# An antibody Fv against a Methylobacterium PilZ domain

## The starting interface

The starting design was an antibody Fv whose heavy and light chains sat across a positively charged stretch of a PilZ domain-containing protein from an unclassified Methylobacterium.

Target: MTERRNLPRKRVLKAAKIIFSHGGSVMDCTVRNVSNAGAKLTLPSSVGVPETFTLVIEADGTQHACKLIRRESEAVGVQFVSSLT

Starting design: VH: DVQLQESGPSLVKPSQTLSLTCSVTGDLISSDFWSWIRKFPGNRLEYMGYVDDGGNTEYNPSLKSRISITRDTSKNQYYLDLNSVTTEDTATYYCANEDLDYWGQGTLVTVSA VL: DIVLTQSPATLSVTPGNSVSLSCRASQSVSMDGHWYQQKSHESPRLLIKAAKIRNSGIPSRFSGSGSGTDFTLSINSVETEDFGMYFCQQIDDGNDTFGGGTKLEIK

Folding the sequences together gives this model.
């Protein structure tokens, strides 16, 4: 059985924010790895992370529209659905 | 908690391949990225490379011609092979997870005739 | 390649006093820099991730700051268990680099 995904993931560690409810709700997270198609985010608890949200990378303000794919107790996997400015 | 343990020979002759194993407990190696780092005499640290959660690898460009990182998900182990070693490869070798917050205890490998 | 220069190489401090350790990058880096502590005969311990985020279980006397080329690790009220080596790191996929280290020792 192959161990490969379609897209390699780059190892990173970047502070970020999960933004939802039209900007009224914010959760802090850390981006742990990223590809062109998605990312792994870690945070103290995944409870309350919505099915869709905006991810904002604090260092450069980069934004991604995200769909939640996987939920673990302290991590979520996300798919990037489009680019935002 | 995740625990990592390095194993392998402590002495390797020049021109041979240095081969190390990292045994992981407390997590599946298929769920994280797994790294090799080494510390030279004189306290200089060098990041060597990683295998990602899908089995893809990325290596330090300075080592790319002679390094290989592989894994065996059925044994929950991942491996370092460093070819054509010289005395400059004498170091303490560490395995670590993606966050670099879980490290093995380190294993000193001496390259000597 | 990015070179990380740590200063001072050795820092002598009396327990209870506060210190700052410097890490300078040869070119601008994002917030993906880390700080590690390594005591004698121990593995490195991650203190600060992404320049400013304290790792789980790290005492609040440790803090990180900075961006671009200049990064600082601050230790308020140094305790005896804090003596040892401190390293900064930048993450660049497989081409990470570490600083040369600062030794924190008792004065």
């Amino acid at each position: 059985m192959t161990e490969r995904r379609n897209l390699p993931r780059k190892r990173v560690l970047k502070a970020a924010k999960i933004i939802f409810s039209h900007g009224g709700s914010v959760m802090d997270c850390t981006v742990r790895n990223v590809s062109n198609a998605g990312a792994k985010l870690t945070l103290p608890s995944s409870v309350g992370v919505p099915e869709t949200f905006t991810l904002v990378i604090e260092a450069d303000g980069t934004q991604h529209a995200c769909k939640l794919i996987r939920r673990e107790s302290e991590a979520v996997g996300v798919q990037f659905v489009s680019s935002l400015t | 908690d995740v625990q990592l343990q390095e194993s392998g020979p402590s002495l390797v002759k020049p021109s041979q391949t240095l081969s190390l194993t990292c045994s992981v407990t407390g997590d599946l190696i298929s769920s994280d990225f797994w790294s090799w780092i080494r510390k030279f005499p004189g306290n200089r640290l060098e990041y060597m490379g990683y295998v990602d959660d899908g089995g893809n690898t990325e290596y330090n460009p300075s080592l790319k011609s002679r390094i290989s990182i592989t894994r065996d998900t059925s044994k929950n182990q991942y491996y370092l092979d460093l070819n054509s070693v010289t005395t400059e490869d004498t170091a303490t070798y560490y395995c670590a997870n993606e966050d670099l917050d879980y490290w093995g205890q380190g294993t000193l490998v001496t390259v000597s005739a | 390649d990015i070179v990380l220069t740590q200063s001072p190489a050795t820092l002598s401090v009396t327990p209870g006093n506060s210190v700052s350790l410097s890490c300078r990058a040869s070119q601008s880096v994002s917030m993906d820099g880390h700080w590690y502590q390594q005591k004698s005969h121990e593995s490195p311990r991650l203190l600060i991730k992404a320049a400013k985020i304290r790792n789980s279980g790290i005492p609040s006397r440790f803090s990180g700051s900075g961006s671009g080329t200049d990064f600082t690790l601050s230790i308020n009220s140094v305790e005896t268990e804090d003596f040892g080596m401190y390293f900064c790191q930048q993450i660049d996929d497989g081409n990470d680099t570490f600083g040369g280290g600062t030794k924190l020792e008792i004065k």

Every structure here was predicted, and every reported effect rests on a computed rating of the interface, with nothing measured. Numbering runs sequentially along each chain. Antibody residues are labelled heavy or light, and all others belong to the target.

The site combined a loop, Arg5 to Leu13, with strand residues including Lys14, Ala15, Arg32, Asn33 and Lys40. Heavy Phe33, Tyr47 and Tyr50 lay against Arg11, which formed a salt bridge with light Asp96. Heavy Glu98 paired with Lys40 and heavy Asp99 with Arg32, while the light chain covered Val12 through Ala15.

## CDR-H2 and CDR-L1

The first design swapped heavy Asp52 to Ser, replacing a side chain that only grazed Pro8 and Arg9. Predicted binding stayed about where it was. The serine made no lasting contact, and heavy Tyr50 lost its hydrogen bond to the Arg9 backbone. The aspartate apparently contributed little in this pose, and the starting design was retained.

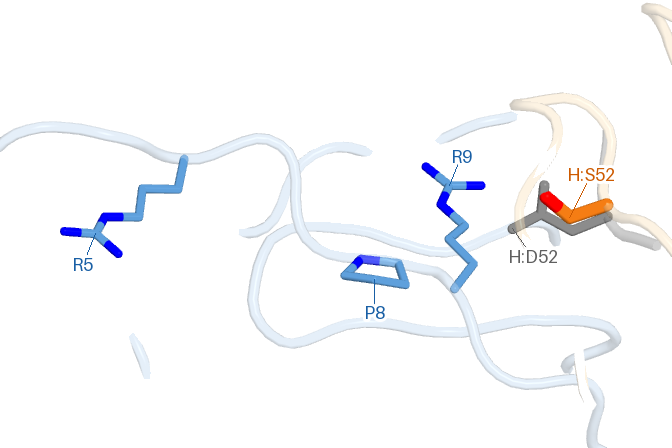
Heavy Asp52 to Ser near Arg5, Pro8 and Arg9, with the old side chain gray, the new one orange and target residues blue. Each close-up shows one of several predicted models, with close polar atoms joined by dashes; only those that persist from model to model count as bonds in the text.

Next came light His34 to Glu, at a position resting against Leu13. Predicted affinity improved, and the swap was carried forward. The glutamate kept the Leu13 contact and added a salt bridge with Arg32, so a negative charge probably suited this basic neighbourhood. Elsewhere, heavy Asp99 reached Lys40 and light Asp32 met Ala15 and Thr30, although light Asp93 lost its hydrogen bond to the Arg11 backbone.

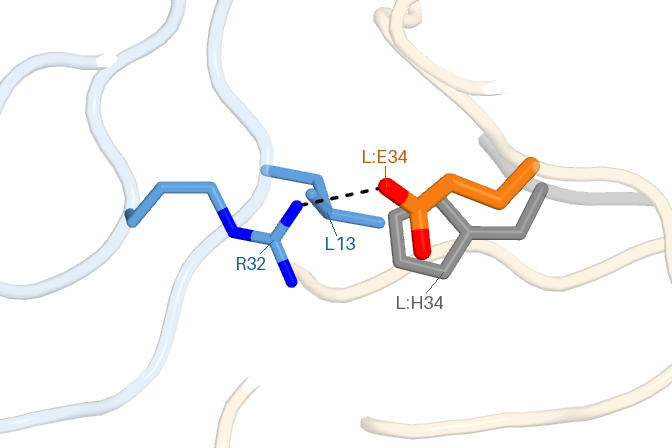
Light His34 to Glu beside Leu13 and Arg32, with the old binder laid onto the new pose.

## The heavy chain facing Lys10, Arg11 and Asn33

One design combined heavy Ser35 to Asp, Gly54 to Trp and Glu98 to Tyr. The first two positions had no regular contact with the target, but heavy Glu98 hydrogen-bonded to Arg11 through the backbone, bonded to Asn33 and paired with Lys40. Against the best design so far, this one was predicted to bind far worse. It could not be placed reliably on the target. Losing the acid near Lys40 was a plausible cause, though either companion swap could have disturbed the loops.

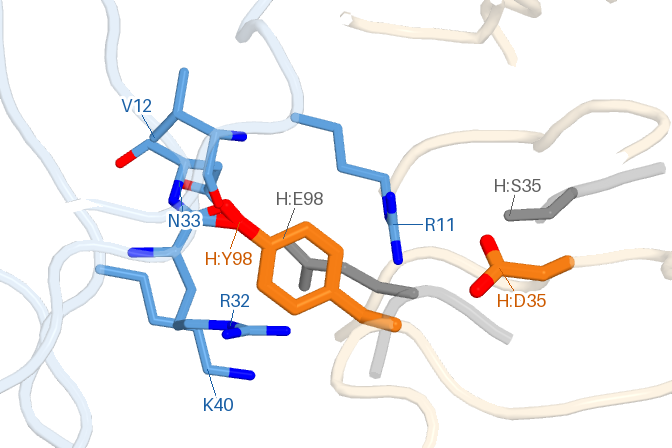
Heavy Glu98 to Tyr and Ser35 to Asp, with Arg11, Val12, Arg32, Asn33 and Lys40.

Heavy Glu58 to Leu was tried alone. In the best design so far, this glutamate lay against Lys10 and formed a salt bridge with it. Computed binding came out much weaker, and the pose became uncertain. Leucine cannot balance a lysine's charge, which suggested that the acid helped to position the target loop.

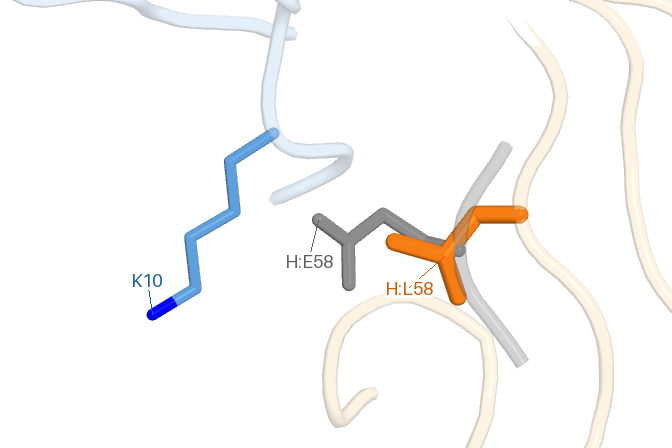
Heavy Glu58 to Leu beside Lys10.

The following design swapped heavy Phe33 to Tyr, Tyr50 to Asn and Glu98 to Thr. Heavy Phe33 had touched Arg9, Arg11 and Asn33, heavy Tyr50 had lain against Arg11 and hydrogen-bonded to the Arg9 and Arg11 backbone, and heavy Glu98 had held Arg11, Asn33 and Lys40. Affinity seemed far lower in the prediction. No dependable pose emerged. Aromatic rings make good partners for arginine's flat, charged end, so altering both rings along with the acid may have dismantled the seat for Arg11.

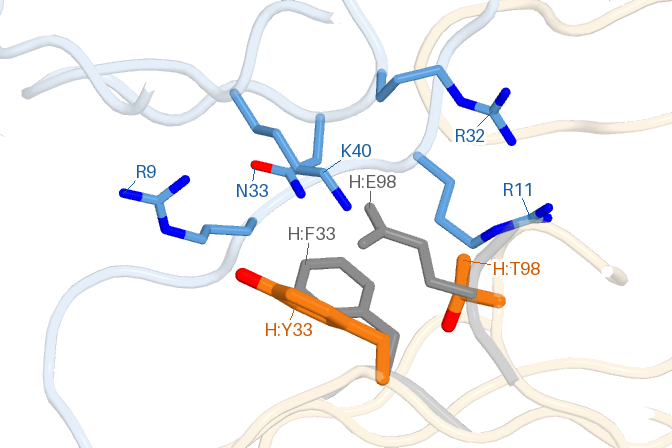
Heavy Phe33 to Tyr and Glu98 to Thr, laid onto the earlier pose, with Arg9, Arg11, Arg32, Asn33 and Lys40.

## The light chain along Lys10 to Ala15

Light Met31 to Ile, Asp32 to Ala and Asp93 to Ser were made together. The methionine had no consistent partner, light Asp32 touched Ala15 and hydrogen-bonded to Thr30, and light Asp93 merely brushed Lys10 through Val12. This design was predicted to bind tighter, and it became the best design so far.

Light Ile31 settled against Leu13 and Ala15, while light Ala32 fell out of contact. Light Ser93 lay against Lys10 and formed a backbone-to-backbone hydrogen bond with Arg11. Heavy Asp52 also closed on Arg9 and light Ser30 bonded to the Ala15 backbone, though light Ile91 lost a backbone bond to Leu13. Nonpolar packing and a closer fit to the loop could both have helped, but no swap was isolated.

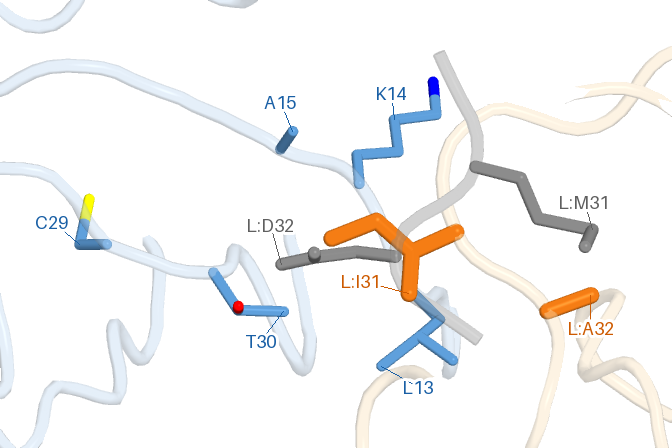
Light Met31 to Ile and Asp32 to Ala, with Leu13, Lys14, Ala15, Cys29 and Thr30.

Heavy Glu98 to Leu then accompanied light Ser30 to Gly and Gly33 to Val. The glutamate had its links to Arg11, Asn33 and Lys40, the serine bonded to Ala15, and the glycine had no partner. Predicted binding went down. Heavy Leu98 kept the backbone bond and leaned on Arg11 but gave up Asn33 and Lys40. Light Gly30 lost Ala15, and light Val33 only skimmed Leu13. The missing carboxylate, whose polar contacts leucine cannot make, was the likeliest cost.

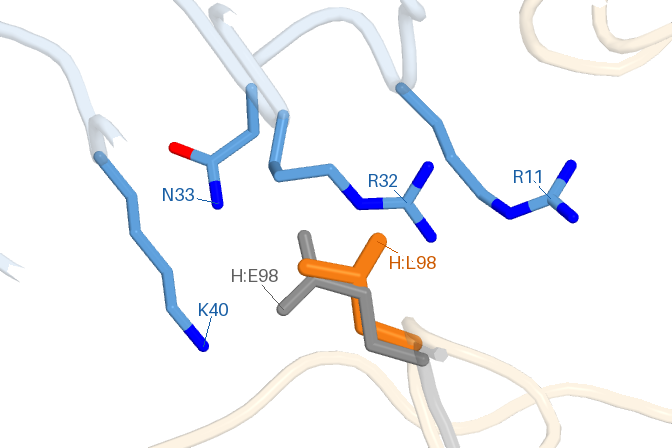
Heavy Glu98 to Leu among Arg11, Arg32, Asn33 and Lys40.

Another design carried heavy Phe33 to Arg with light Ile31 to Lys and Ile91 to Phe. These positions had rested, respectively, on Arg9, Arg11 and Asn33, on Leu13 and Ala15, and on Arg11 through Leu13. Predicted affinity was severely compromised, and no convincing arrangement was found. The new positive charges may have been repelled by the basic target, and the bulkier ring may have crowded its loop.

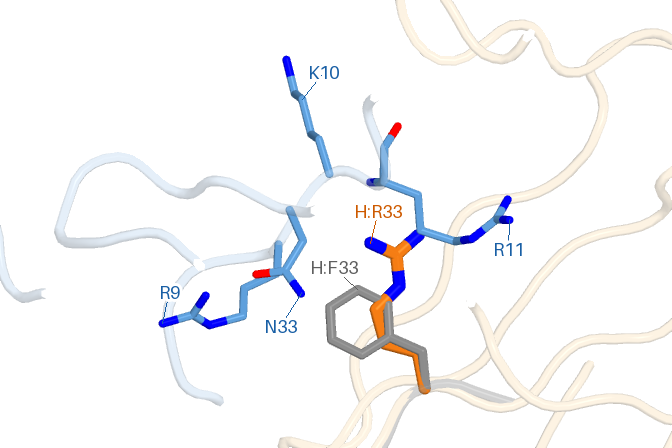
Heavy Phe33 to Arg, laid onto the earlier pose, with Arg9, Lys10, Arg11 and Asn33.

## CDR-H2 beside Arg9 and Arg11

Heavy Asp52 to Ser returned, now with heavy Asp53 to Gly and Leu100 to Ala. By this stage heavy Asp52 lay against Arg9 and bonded to its backbone, while heavy Asp53 grazed Arg9 and heavy Leu100 grazed Arg11. The design was predicted to bind far worse than the best so far, and its placement was unresolved. A swap tolerated earlier may have become costly once the aspartate was engaged, but the other two swaps could equally have been responsible.

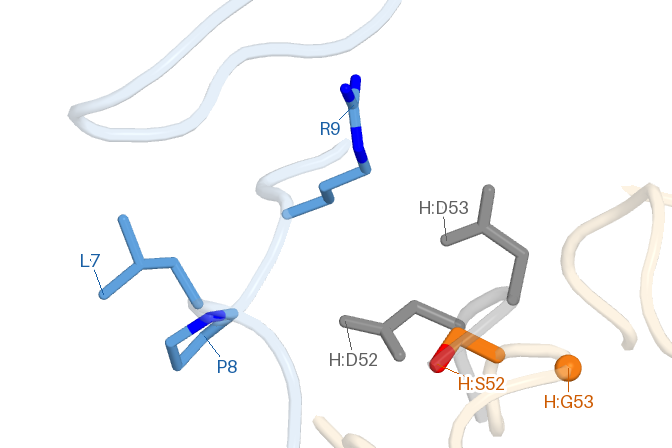
Heavy Asp52 to Ser and Asp53 to Gly, laid onto the earlier pose, near Leu7, Pro8 and Arg9.

Heavy Tyr50 to Phe, heavy Leu100 to Phe and light Glu34 to Asp came next. The tyrosine bonded to the Arg9 and Arg11 backbone, the leucine sat at the edge of Arg11, and the glutamate touched Leu13, its Arg32 salt bridge no longer evident. Modelled binding came out much weaker, without a trustworthy pose. Phenylalanine lacks tyrosine's hydrogen-bonding hydroxyl, which offered one explanation, though added bulk or a shorter acid could also have mattered.

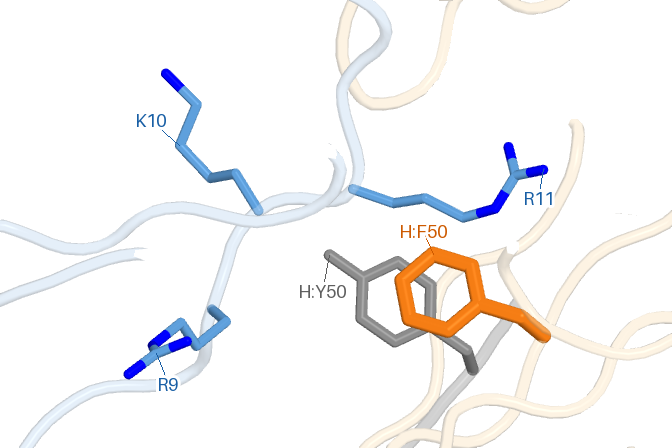
Heavy Tyr50 to Phe beside Arg9, Lys10 and Arg11.

A further design swapped heavy Tyr50 to Thr, heavy Asp53 to Asn and light Ile31 to Thr. These had supplied the ring and hydrogen bonds at Arg9 and Arg11, a glancing touch on Arg9, and cover for Leu13 and Ala15. Its expected affinity was far lower, and the complex was poorly defined. Threonine was probably too short to stand in for tyrosine, and the other swaps removed charge and nonpolar surface.

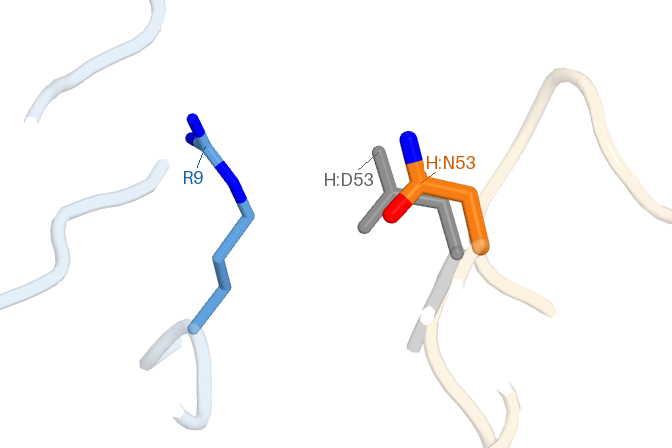
Heavy Asp53 to Asn, laid onto the earlier pose, near Arg9.

## CDR-H3 and the rim

Heavy Glu98 to Asp was combined with light Ser30 to Tyr and Ala50 to Ser. The glutamate linked Arg11, Asn33 and Lys40, the serine bonded to Ala15, and the alanine lightly touched Leu13 and Thr30. The prediction was for weaker binding. Heavy Asp98 formed salt bridges with Arg11 and Arg32 but lost Asn33 and Lys40, suggesting that reach mattered as well as charge. Light Tyr30 traded the hydrogen bond for packing against Ala15 and the target's Glu58, and light Ser50 remained marginal.

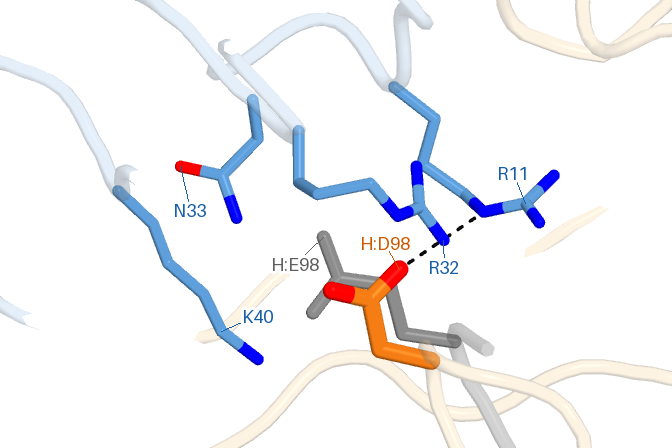
Heavy Glu98 to Asp among Arg11, Arg32, Asn33 and Lys40.

Heavy Ser31 to Arg joined light Ser30 to Gly and Asn95 to Lys. Only light Ser30 had a regular contact, with the Ala15 backbone. Predicted binding went up, and all three swaps were kept. None of the new residues engaged the target steadily, so their own contacts did not explain the gain. A subtle shift may have helped: heavy Glu98 gained packing and a backbone bond with Arg32, and heavy Leu100 closed on Arg11, while heavy Asp99 released Lys40.

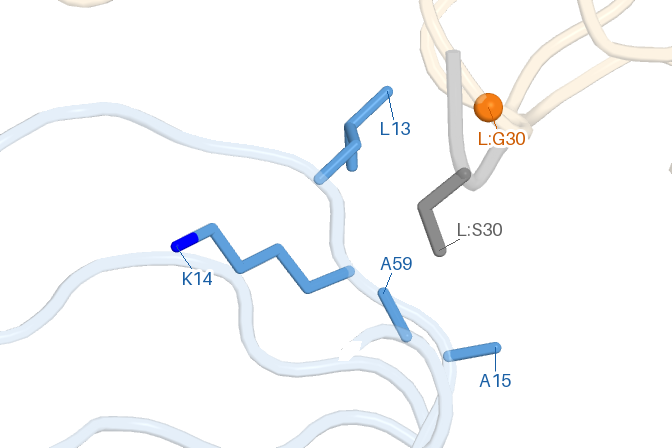
Light Ser30 to Gly near Leu13, Lys14, Ala15 and Ala59.

## The aromatic residues around Arg11

Heavy Phe33 to Gly, Tyr50 to Phe and Asp99 to Glu changed the ring touching Arg9, Arg11 and Asn33, the tyrosine bonded to the loop backbone, and the acid paired with Arg32. Computed affinity was badly compromised. The glycine made no lasting contact, and heavy Phe50 stayed against Arg11 without the hydrogen bonds. Heavy Glu99 lay along Arg32 but paired with Lys40. Light Glu34 regained its Arg32 salt bridge, which apparently could not offset the weakened grip on the loop.

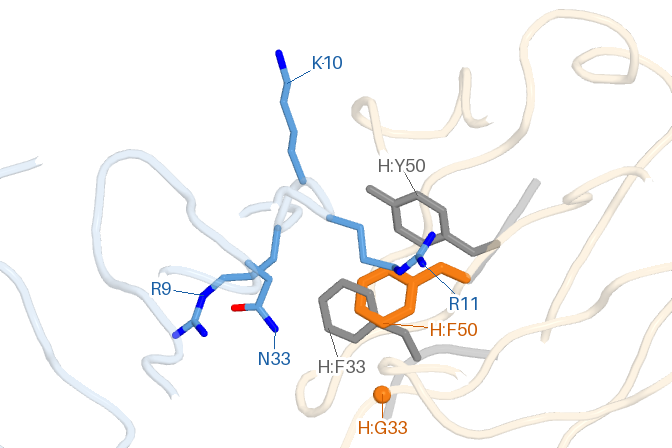
Heavy Tyr50 to Phe and Phe33 to Gly, with Arg9, Lys10, Arg11 and Asn33.

Heavy Phe33 to Asp, on its own, replaced the ring lying against Arg9, Arg11 and Asn33. This design was predicted to bind far worse than the best so far. The aspartate only brushed Asn33, and heavy Glu98 no longer nestled against Arg11 and Arg32. Even between arginines, a negative charge apparently could not replace a broad aromatic surface.

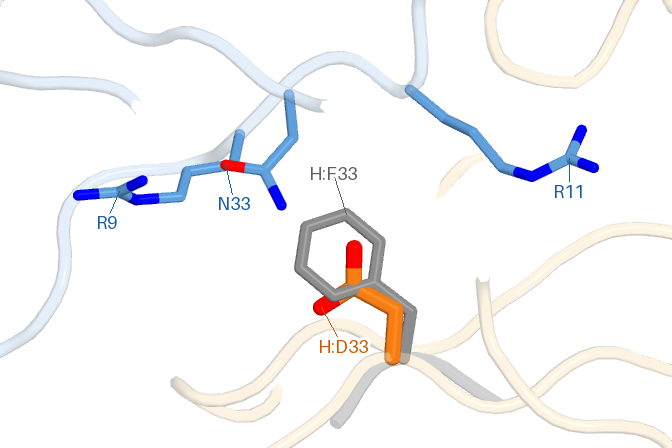
Heavy Phe33 to Asp beside Arg9, Arg11 and Asn33.

## The resulting complex

The best design overall carried heavy Ser31 to Arg and light Ser30 to Gly, Met31 to Ile, Asp32 to Ala, His34 to Glu, Asp93 to Ser and Asn95 to Lys. It was predicted to bind far better than the starting design, although its modelled interface was only moderately confident.

Final design: VH: DVQLQESGPSLVKPSQTLSLTCSVTGDLISRDFWSWIRKFPGNRLEYMGYVDDGGNTEYNPSLKSRISITRDTSKNQYYLDLNSVTTEDTATYYCANEDLDYWGQGTLVTVSA VL: DIVLTQSPATLSVTPGNSVSLSCRASQSVGIAGEWYQQKSHESPRLLIKAAKIRNSGIPSRFSGSGSGTDFTLSINSVETEDFGMYFCQQIDSGKDTFGGGTKLEIK

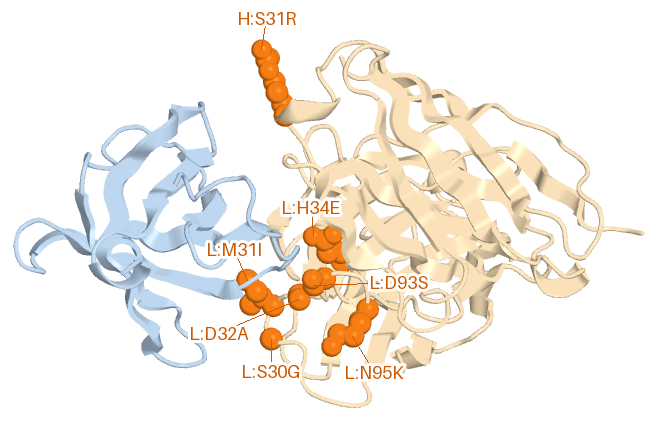
The whole final complex, with the target pale blue, the binder pale orange and side chains that differ from the start as orange spheres.

## What this target wants

The predictions favored enclosing Arg11 with heavy Phe33, Tyr47 and Tyr50, light Ile91 and the acidic light Asp96. Heavy position 33 called for its phenyl ring, and heavy position 50 appeared to need both ring and hydroxyl, though it was never changed alone.

Acids were favored at particular sites: heavy Glu98 reaching Asn33 and Lys40, heavy Asp99 facing Arg32, and heavy Asp52 beside Arg9. Single swaps supported glutamate at light 34 and heavy 58, although neither had a salt bridge among the final contacts. Nonpolar light Ile31 near Ala15 and small light Ser93 against the loop backbone also belonged to the favored combination.

The predictions argued against stripping the aromatic residues, shortening or neutralizing heavy Glu98, and putting positive charges at the packing positions heavy 33 and light 31, though most of that evidence came from combined swaps. Positive residues were tolerated at heavy 31 and light 95, away from direct contact.